# Mutations in a minibinder against a Bacteroidota/Chlorobiota endonuclease

The target is an endonuclease from the Bacteroidota/Chlorobiota group.

Target sequence: MAAYTYIVTNPGRKVLYVGVTNDLRRRIVEHYLERGSQKSFAGRYYCFNLIWYDSFPSMHEAIQAEKRIKGKKRKWKEDLVSQINPSWNFLNKEVLGEWPPNKTQPPKSS

Starting minibinder sequence: QELSFEEKVDLLEKSFSGKTEAEIGLRHALNTIKDNRKRLSEELGREVTPDEVFERILRDNPMLSETRRENLRIVAERLSQ

The predicted pose of the binder on its target:
């Protein structure tokens, strides 16, 4: 099973959230379902639009990538995204097949 | 008879339409090459080949995982055939 490091943003592309997961499809749906919730930073700031991710053979490697990215200033993170996703496309549909998800049926872990 | 870049992209999009991790990774690589080819063609003022896009992505993005590099290589090769 692959591990993933990813960046999600709000619709206006103003707030960035860096995360790690072993199930990217499930995690992105969770972000969407948590939108507006005060229980998490990503929920509070509506960060559910995927703009960058990478996969690794282990959680250790994905966590190391996450730590590296989180430790950088905003401009560095923007450059990371722009260098490979220059249009800042939301990648949700390519990862999930459909977007937005059905609110009552999140995808299974895979 | 030769297919255009866009026609090759359309064919590959259909073949990578599933939801396995492998298909998602290849679709991601295809969309990455597509978007970067658009950017590079505008930057250079000419059409760039899929191989040129691939080499530029690797040069400019040293943090890419080996999985992502391999998927980009596969797609660039398919677009060059």
């Amino acid at each position: 099973m692959a591990a993933y490091t990813y960046i999600v943003t709000n619709p206006g592309r103003k707030v960035l959230y860096v995360g790690v997961t072993n199930d990217l499809r499930r995690r992105i749906v969770e972000h969407y379902l948590e939108r507006g919730s005060q229980k998490s930073f990503a929920g509070r700031y509506y960060c559910f639009n995927l703009i960058w991710y990478d996969s690794f053979p282990s959680m250790h490697e994905a966590i190391q990538a996450e730590k590296r990215i989180k430790g950088k200033k905003r401009k560095w993170k923007e450059d990371l995204v722009s260098q490979i996703n220059p249009s800042w496309n939301f990648l949700n549909k390519e990862v999930l097949g459909e977007w937005p998800p059905n609110k009552t049926q999140p995808p299974k872990s895979s | 008879q030769e297919l255009s870049f866009e026609e090759k992209v359309d064919l590959l999009e259909k073949s990578f339409s599933g939801k396995t991790e492998a298909e998602i990774g290849l679709r991601h690589a295809l969309n990455t090459i597509k978007d970067n080819r658009k950017r590079l063609s505008e930057e250079l003022g000419r059409e760039v080949t899929p191989d040129e896009v691939f080499e530029r992505i690797l040069r400019d993005n040293p943090m890419l995982s080996e999985t992502r590099r391999e998927n980009l290589r596969i797609v660039a090769e398919r677009l060059s055939q």

All structures here are computer models, and the binding effects are predicted from them rather than measured.

## N36R and S65V

With N36R and S65V, predicted affinity is far lower than for the starting design, the initial reference. The binder's Asn36 hydrogen-bonds to the backbone of target Ile84, while its loop residue Ser65 bonds to Asp54 and the Ser55 backbone. Arginine is much longer than asparagine and valine lacks serine's hydroxyl, so either could disrupt these bonds. The variant yields no reliable model of the complex.

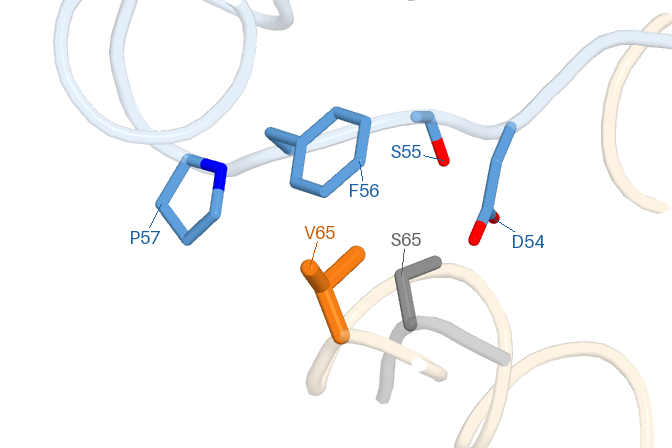
S65V beside target Asp54, Ser55 and Phe56, with the old side chain gray, the new one orange and target residues blue. In every panel, a dashed line is a polar contact in that particular model; the text follows the consensus of the predictions, so the two can differ.

## E21K and N36M

The design carrying E21K and N36M is predicted to bind far worse, and its placement is uncertain. In the binder's second helix, Glu21 only grazes target Ala2 and Tyr4. The likelier cause is Met36, which cannot replace asparagine's hydrogen bond, although the charge reversal at 21 may contribute.

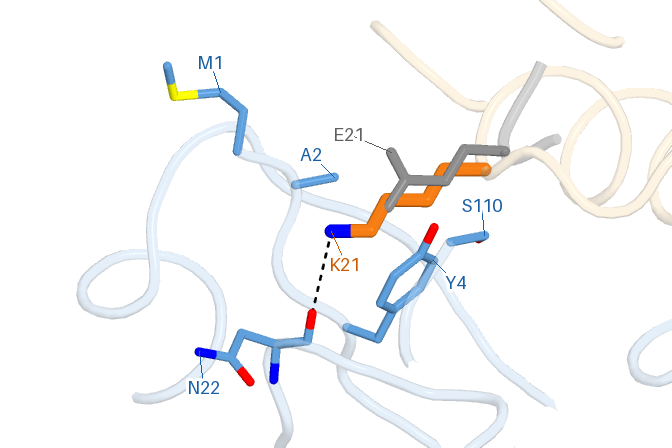
E21K with target Met1, Ala2, Tyr4 and Asn22.

## M63L, S65K and R68V

Combining M63L, S65K and R68V leaves predicted affinity much lower, with no dependable binding geometry. In the reference, binder Met63 rests against the target's Arg68, Ile69 and Trp76, and the binder's own Arg68 bonds to the backbone of target Tyr53. Lys65 could complement target Asp54 in charge, but is probably too long to reproduce serine's close hydrogen bonds.

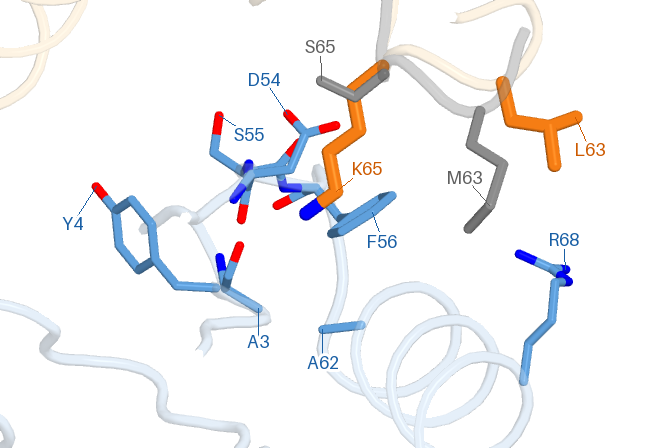
M63L and S65K laid onto the reference pose, near target Asp54, Ser55, Phe56 and Arg68.

## R68L

R68L alone is predicted to bind better and becomes the reference. In the binder's fourth helix, arginine bonds to the target's Tyr53 backbone and lies against Asp54 and Ile84, whereas leucine only brushes Asp54. Binder Ile57 also loses contact with Ile84, and Met63 with Trp76. These losses do not explain the gain, but they suggest that arginine's hydrogen bond is dispensable.

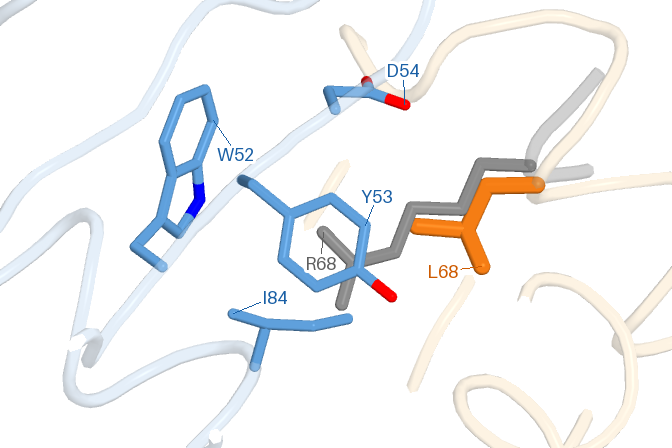
R68L with target Trp52, Tyr53, Asp54 and Ile84.

## R27M, D60E and S65D

Predicted affinity is far lower after R27M, D60E and S65D, and the binder cannot be placed reliably. Methionine cannot supply the hydrogen bond from binder Arg27 to the target's Glu94 backbone, and Asp65 would bring a negative charge up to target Asp54. Binder Asp60 scarcely reaches Gln83, making it a less likely cause.

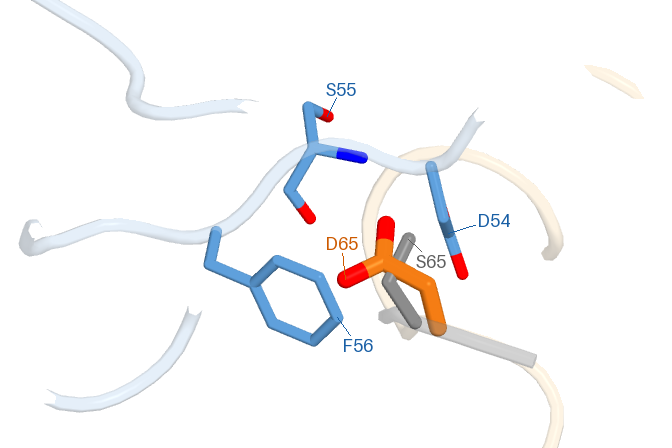
S65D laid onto the reference pose beside target Asp54, Ser55 and Phe56.

## K19G, I24K and S65D

Together, K19G, I24K and S65D are predicted to make the design bind much worse, again without a trustworthy model. Removing binder Lys19 should relieve repulsion from target Arg25, but Lys24 would restore a positive charge where isoleucine sits against Arg25 and Val95. Asp65 again replaces the serine facing target Asp54.

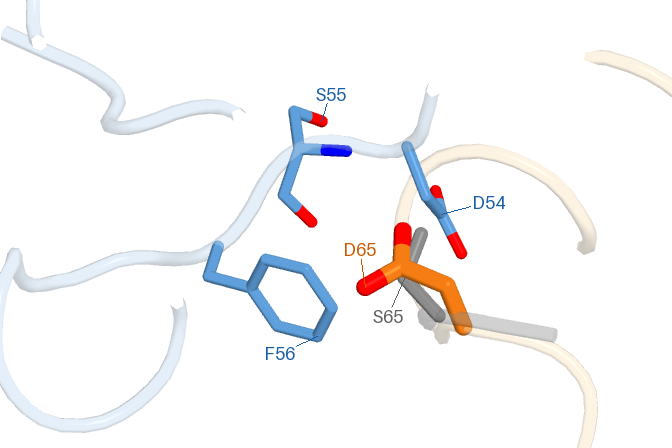
S65D overlaid on the reference pose, with target Asp54, Ser55 and Phe56.

## E21F, H28W and D35T

For E21F, H28W and D35T, predicted affinity is far lower. The aromatic residues do find partners: Phe21 meets target Tyr4, Leu24, Arg25 and Val95, while Trp28 meets Trp52, Tyr53, Ile84, Asn85 and Leu91. However, the hydrogen bonds from binder residues 27, 28 and 31 to Glu94 disappear. Thr35 keeps contact with Pro86 but loses aspartate's bonds to Ser87, and binder Asn36 shifts its bond from the Ile84 backbone to that of Gln83. Added packing apparently cannot compensate for the disturbed polar network.

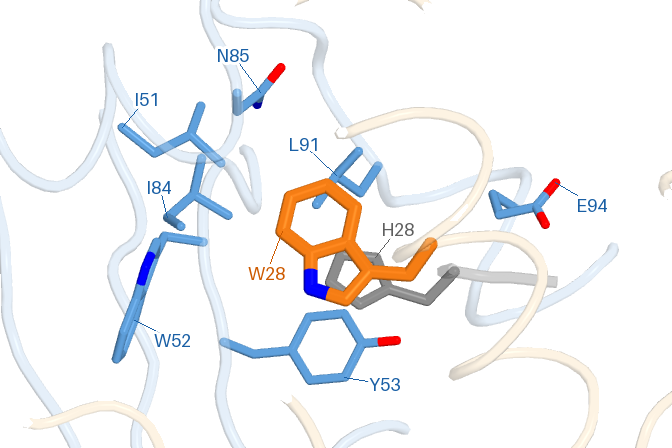
H28W among target Trp52, Tyr53, Ile84, Asn85, Leu91 and Glu94.

## I24Q and D35N

The pair I24Q and D35N is predicted to bind worse. Binder Gln24 exchanges packing against target Arg25 and Val95 for hydrogen bonds to Tyr4 and Arg25. Binder Asn35 still touches Pro86 but no longer bonds to Ser87, perhaps because a carboxylate accepts bonds better from that loop's backbone and hydroxyl. Either loss could outweigh the new contacts, which include a bond from binder His28 to the Tyr53 backbone.

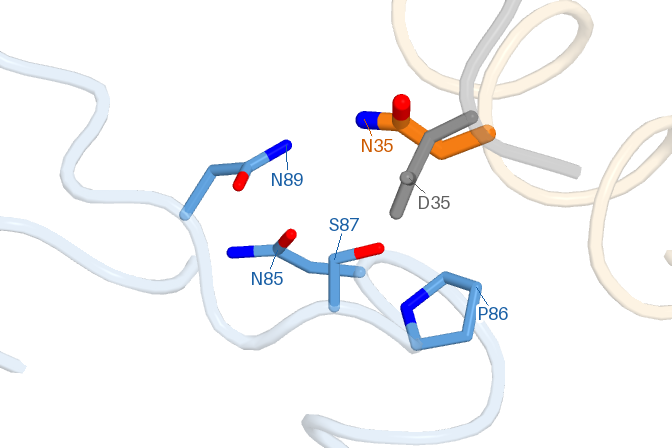
D35N beside target Asn85, Pro86, Ser87 and Asn89.

## E21P and M63L

With E21P and M63L, predicted affinity is higher, and both mutations enter the reference. Binder Pro21 remains peripheral, just touching target Tyr4. Binder Leu63 settles against target Arg68, which methionine only skims in the preceding reference. Closer packing may help, as may a rigid proline early in the second helix, but their contributions cannot be separated.

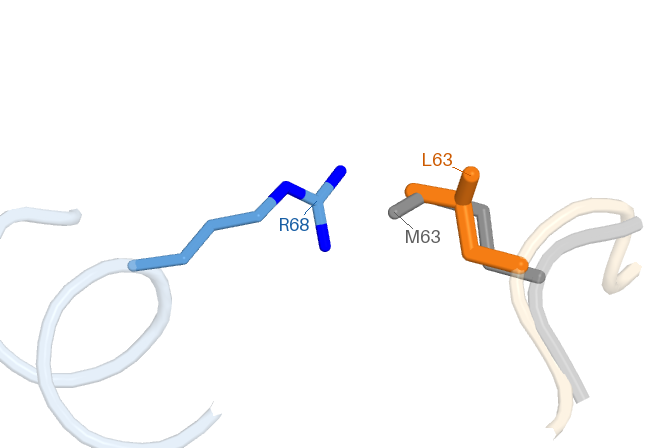
M63L beside target Arg68.

## K19P, N61A and T67R

K19P, N61A and T67R leave predicted affinity about the same, so the reference is retained. Binder Pro19 keeps contact with target Arg25 without lysine's like charge. Ala61 lies against Gln83, which asparagine hardly touches, and binder Ile24 gains contact with Tyr53. Residue 67 only grazes Ser55 before and after. These adjustments may be minor or may cancel.

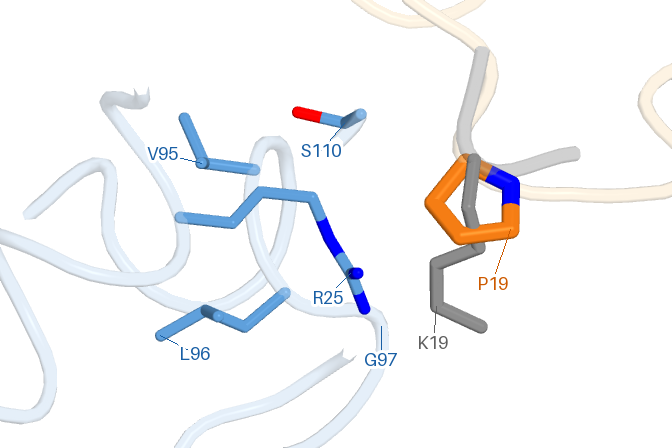
K19P with target Arg25, Val95, Leu96 and Gly97.

## I24R, R27E and L64A

A design with I24R, R27E and L64A is predicted to bind far worse and has no well-defined placement. Binder Arg24 would face target Arg25 and binder Glu27 would face target Glu94, each pairing like charges. Ala64 also shortens the leucine that covers target Ile84, so every mutation is a plausible cause.

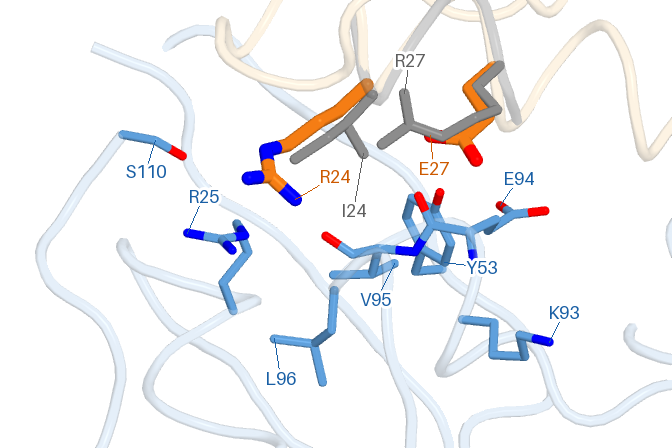
I24R and R27E laid onto the reference pose, near target Arg25, Tyr53, Glu94 and Val95.

## R27K and N36Q

Predicted affinity is much lower with R27K and N36Q, for which no reliable complex emerges. Both preserve chemical character but alter reach. The binder's bonds from Arg27 to the Glu94 backbone and from Asn36 to the Ile84 backbone may require a geometry that lysine or glutamine cannot match.

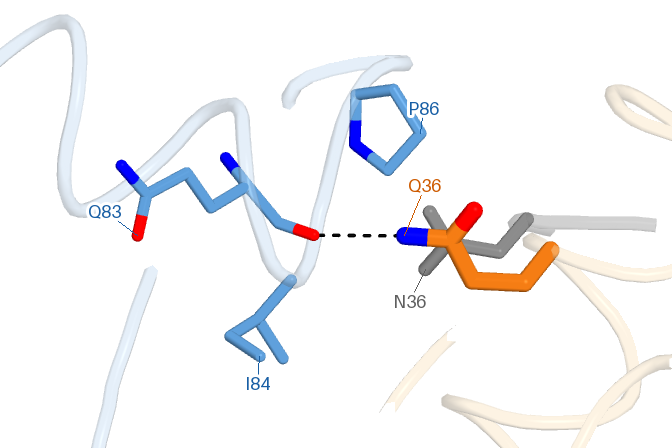
N36Q beside target Gln83, Ile84 and Pro86.

## I24V and K38Q

After I24V and K38Q, the design is predicted to bind far worse. The shorter Val24 keeps contact with target Val95 but loses Arg25, while binder residue 38 has no persistent target contact in either form. Reduced packing may matter, as may the lost charge, but the contacts do not fully explain so large a change.

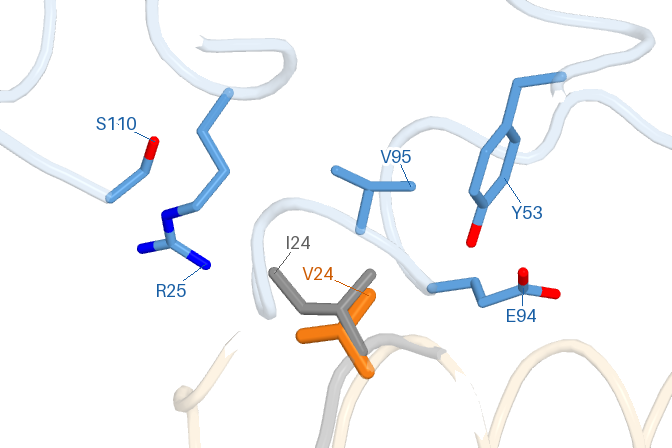
I24V with target Arg25, Tyr53, Glu94 and Val95.

## D35N, K38R and L64W

Introducing D35N, K38R and L64W gives a far lower predicted affinity and an uncertain binding geometry. Asn35 again removes the binder's carboxylate beside target Ser87, and tryptophan may be too bulky where Leu64 meets target Ile84. Binder Lys38 has no stable contact to lose.

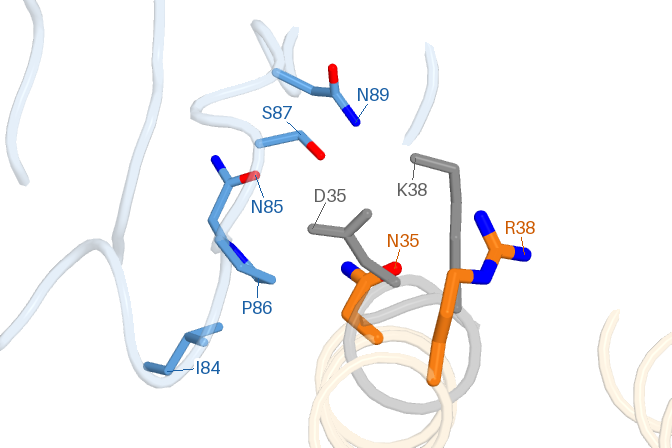
D35N and K38R near target Ile84, Pro86 and Ser87.

## R39K, D51E and N61A

The combination of R39K, D51E and N61A is predicted to bind better and becomes the reference. Binder Lys39 lies against target Pro86 and Ser87, whereas arginine meets only Pro86. Residue 51 stays without lasting target contact. Ala61 again meets Gln83, and binder Ile24 reaches Tyr53, but both contacts also appear in the earlier N61A design without a net gain. Lysine's fit may therefore contribute, although no design isolates it.

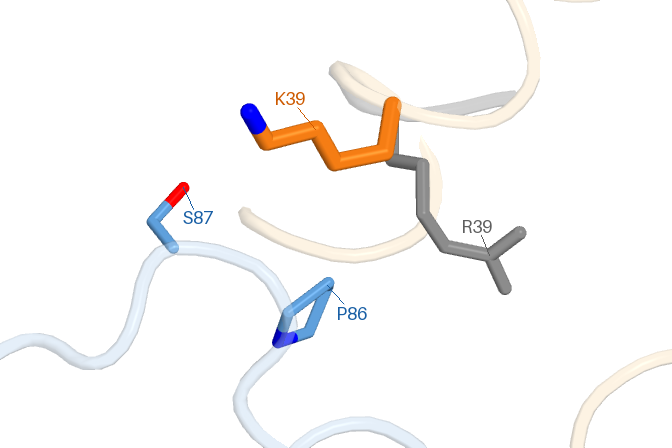
R39K beside target Pro86 and Ser87.

## H28A and D35E

With H28A and D35E, predicted affinity is far lower, and the binder's position is unresolved. Alanine removes the ring through which binder His28 packs against target Tyr53 and bonds to its backbone and to Glu94. Glu35 preserves aspartate's charge but may overreach target Ser87. Neither mutation is kept.

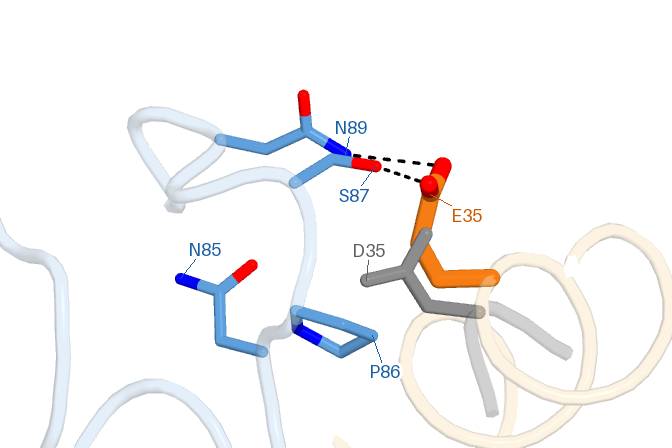
D35E beside target Asn85, Pro86, Ser87 and Asn89.

## The final design and the target's preferences

The best design carries E21P, R39K, D51E, N61A, M63L and R68L. It is predicted to bind far better than the starting design, and its interface is modelled with confidence.

Final sequence: QELSFEEKVDLLEKSFSGKTPAEIGLRHALNTIKDNRKKLSEELGREVTPEEVFERILRDAPLLSETLRENLRIVAERLSQ

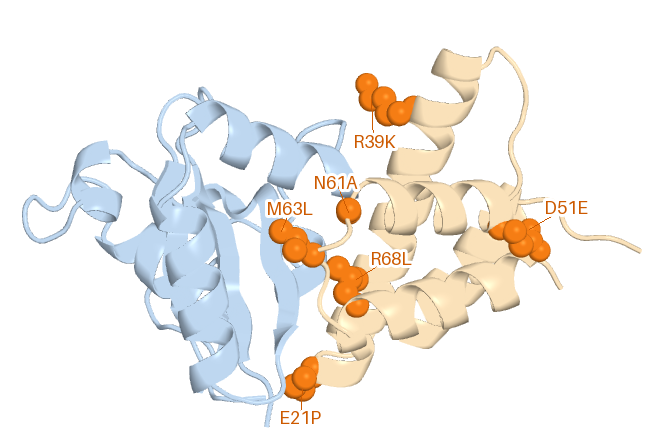
The final complex, with the target pale blue, the binder pale orange and side chains that differ from the start shown as orange spheres.

The predictions favor precisely sized polar side chains along the binder's second helix. Arg27, His28 and Asn31 engage target Glu94, with His28 also holding Tyr53, while Asp35 bonds to Ser87 and Asn36 to the Ile84 backbone. In the loop, the small hydroxyl side chain of Ser65 suits target Asp54 and Ser55.

Around these bonds, the models favor aliphatic packing: binder Ile24 against Arg25, Tyr53 and Val95, Leu63 against Trp76, Leu64 against Ile84, and Leu68 against Asp54. Proline at 21, lysine at 39 and alanine at 61 are compatible with higher predicted affinity, but only R68L is tested alone.

The predictions argue against placing like charges opposite target Asp54 or Glu94, adding positive charge at binder position 24, and trading hydrogen bonds for aromatic bulk. Every design that alters binder position 24, 27, 28, 35, 36, 64 or 65 is predicted to bind worse, even with conservative replacements. Because those mutations always come in combinations, the evidence favors preserving this set as a whole without establishing each residue's share.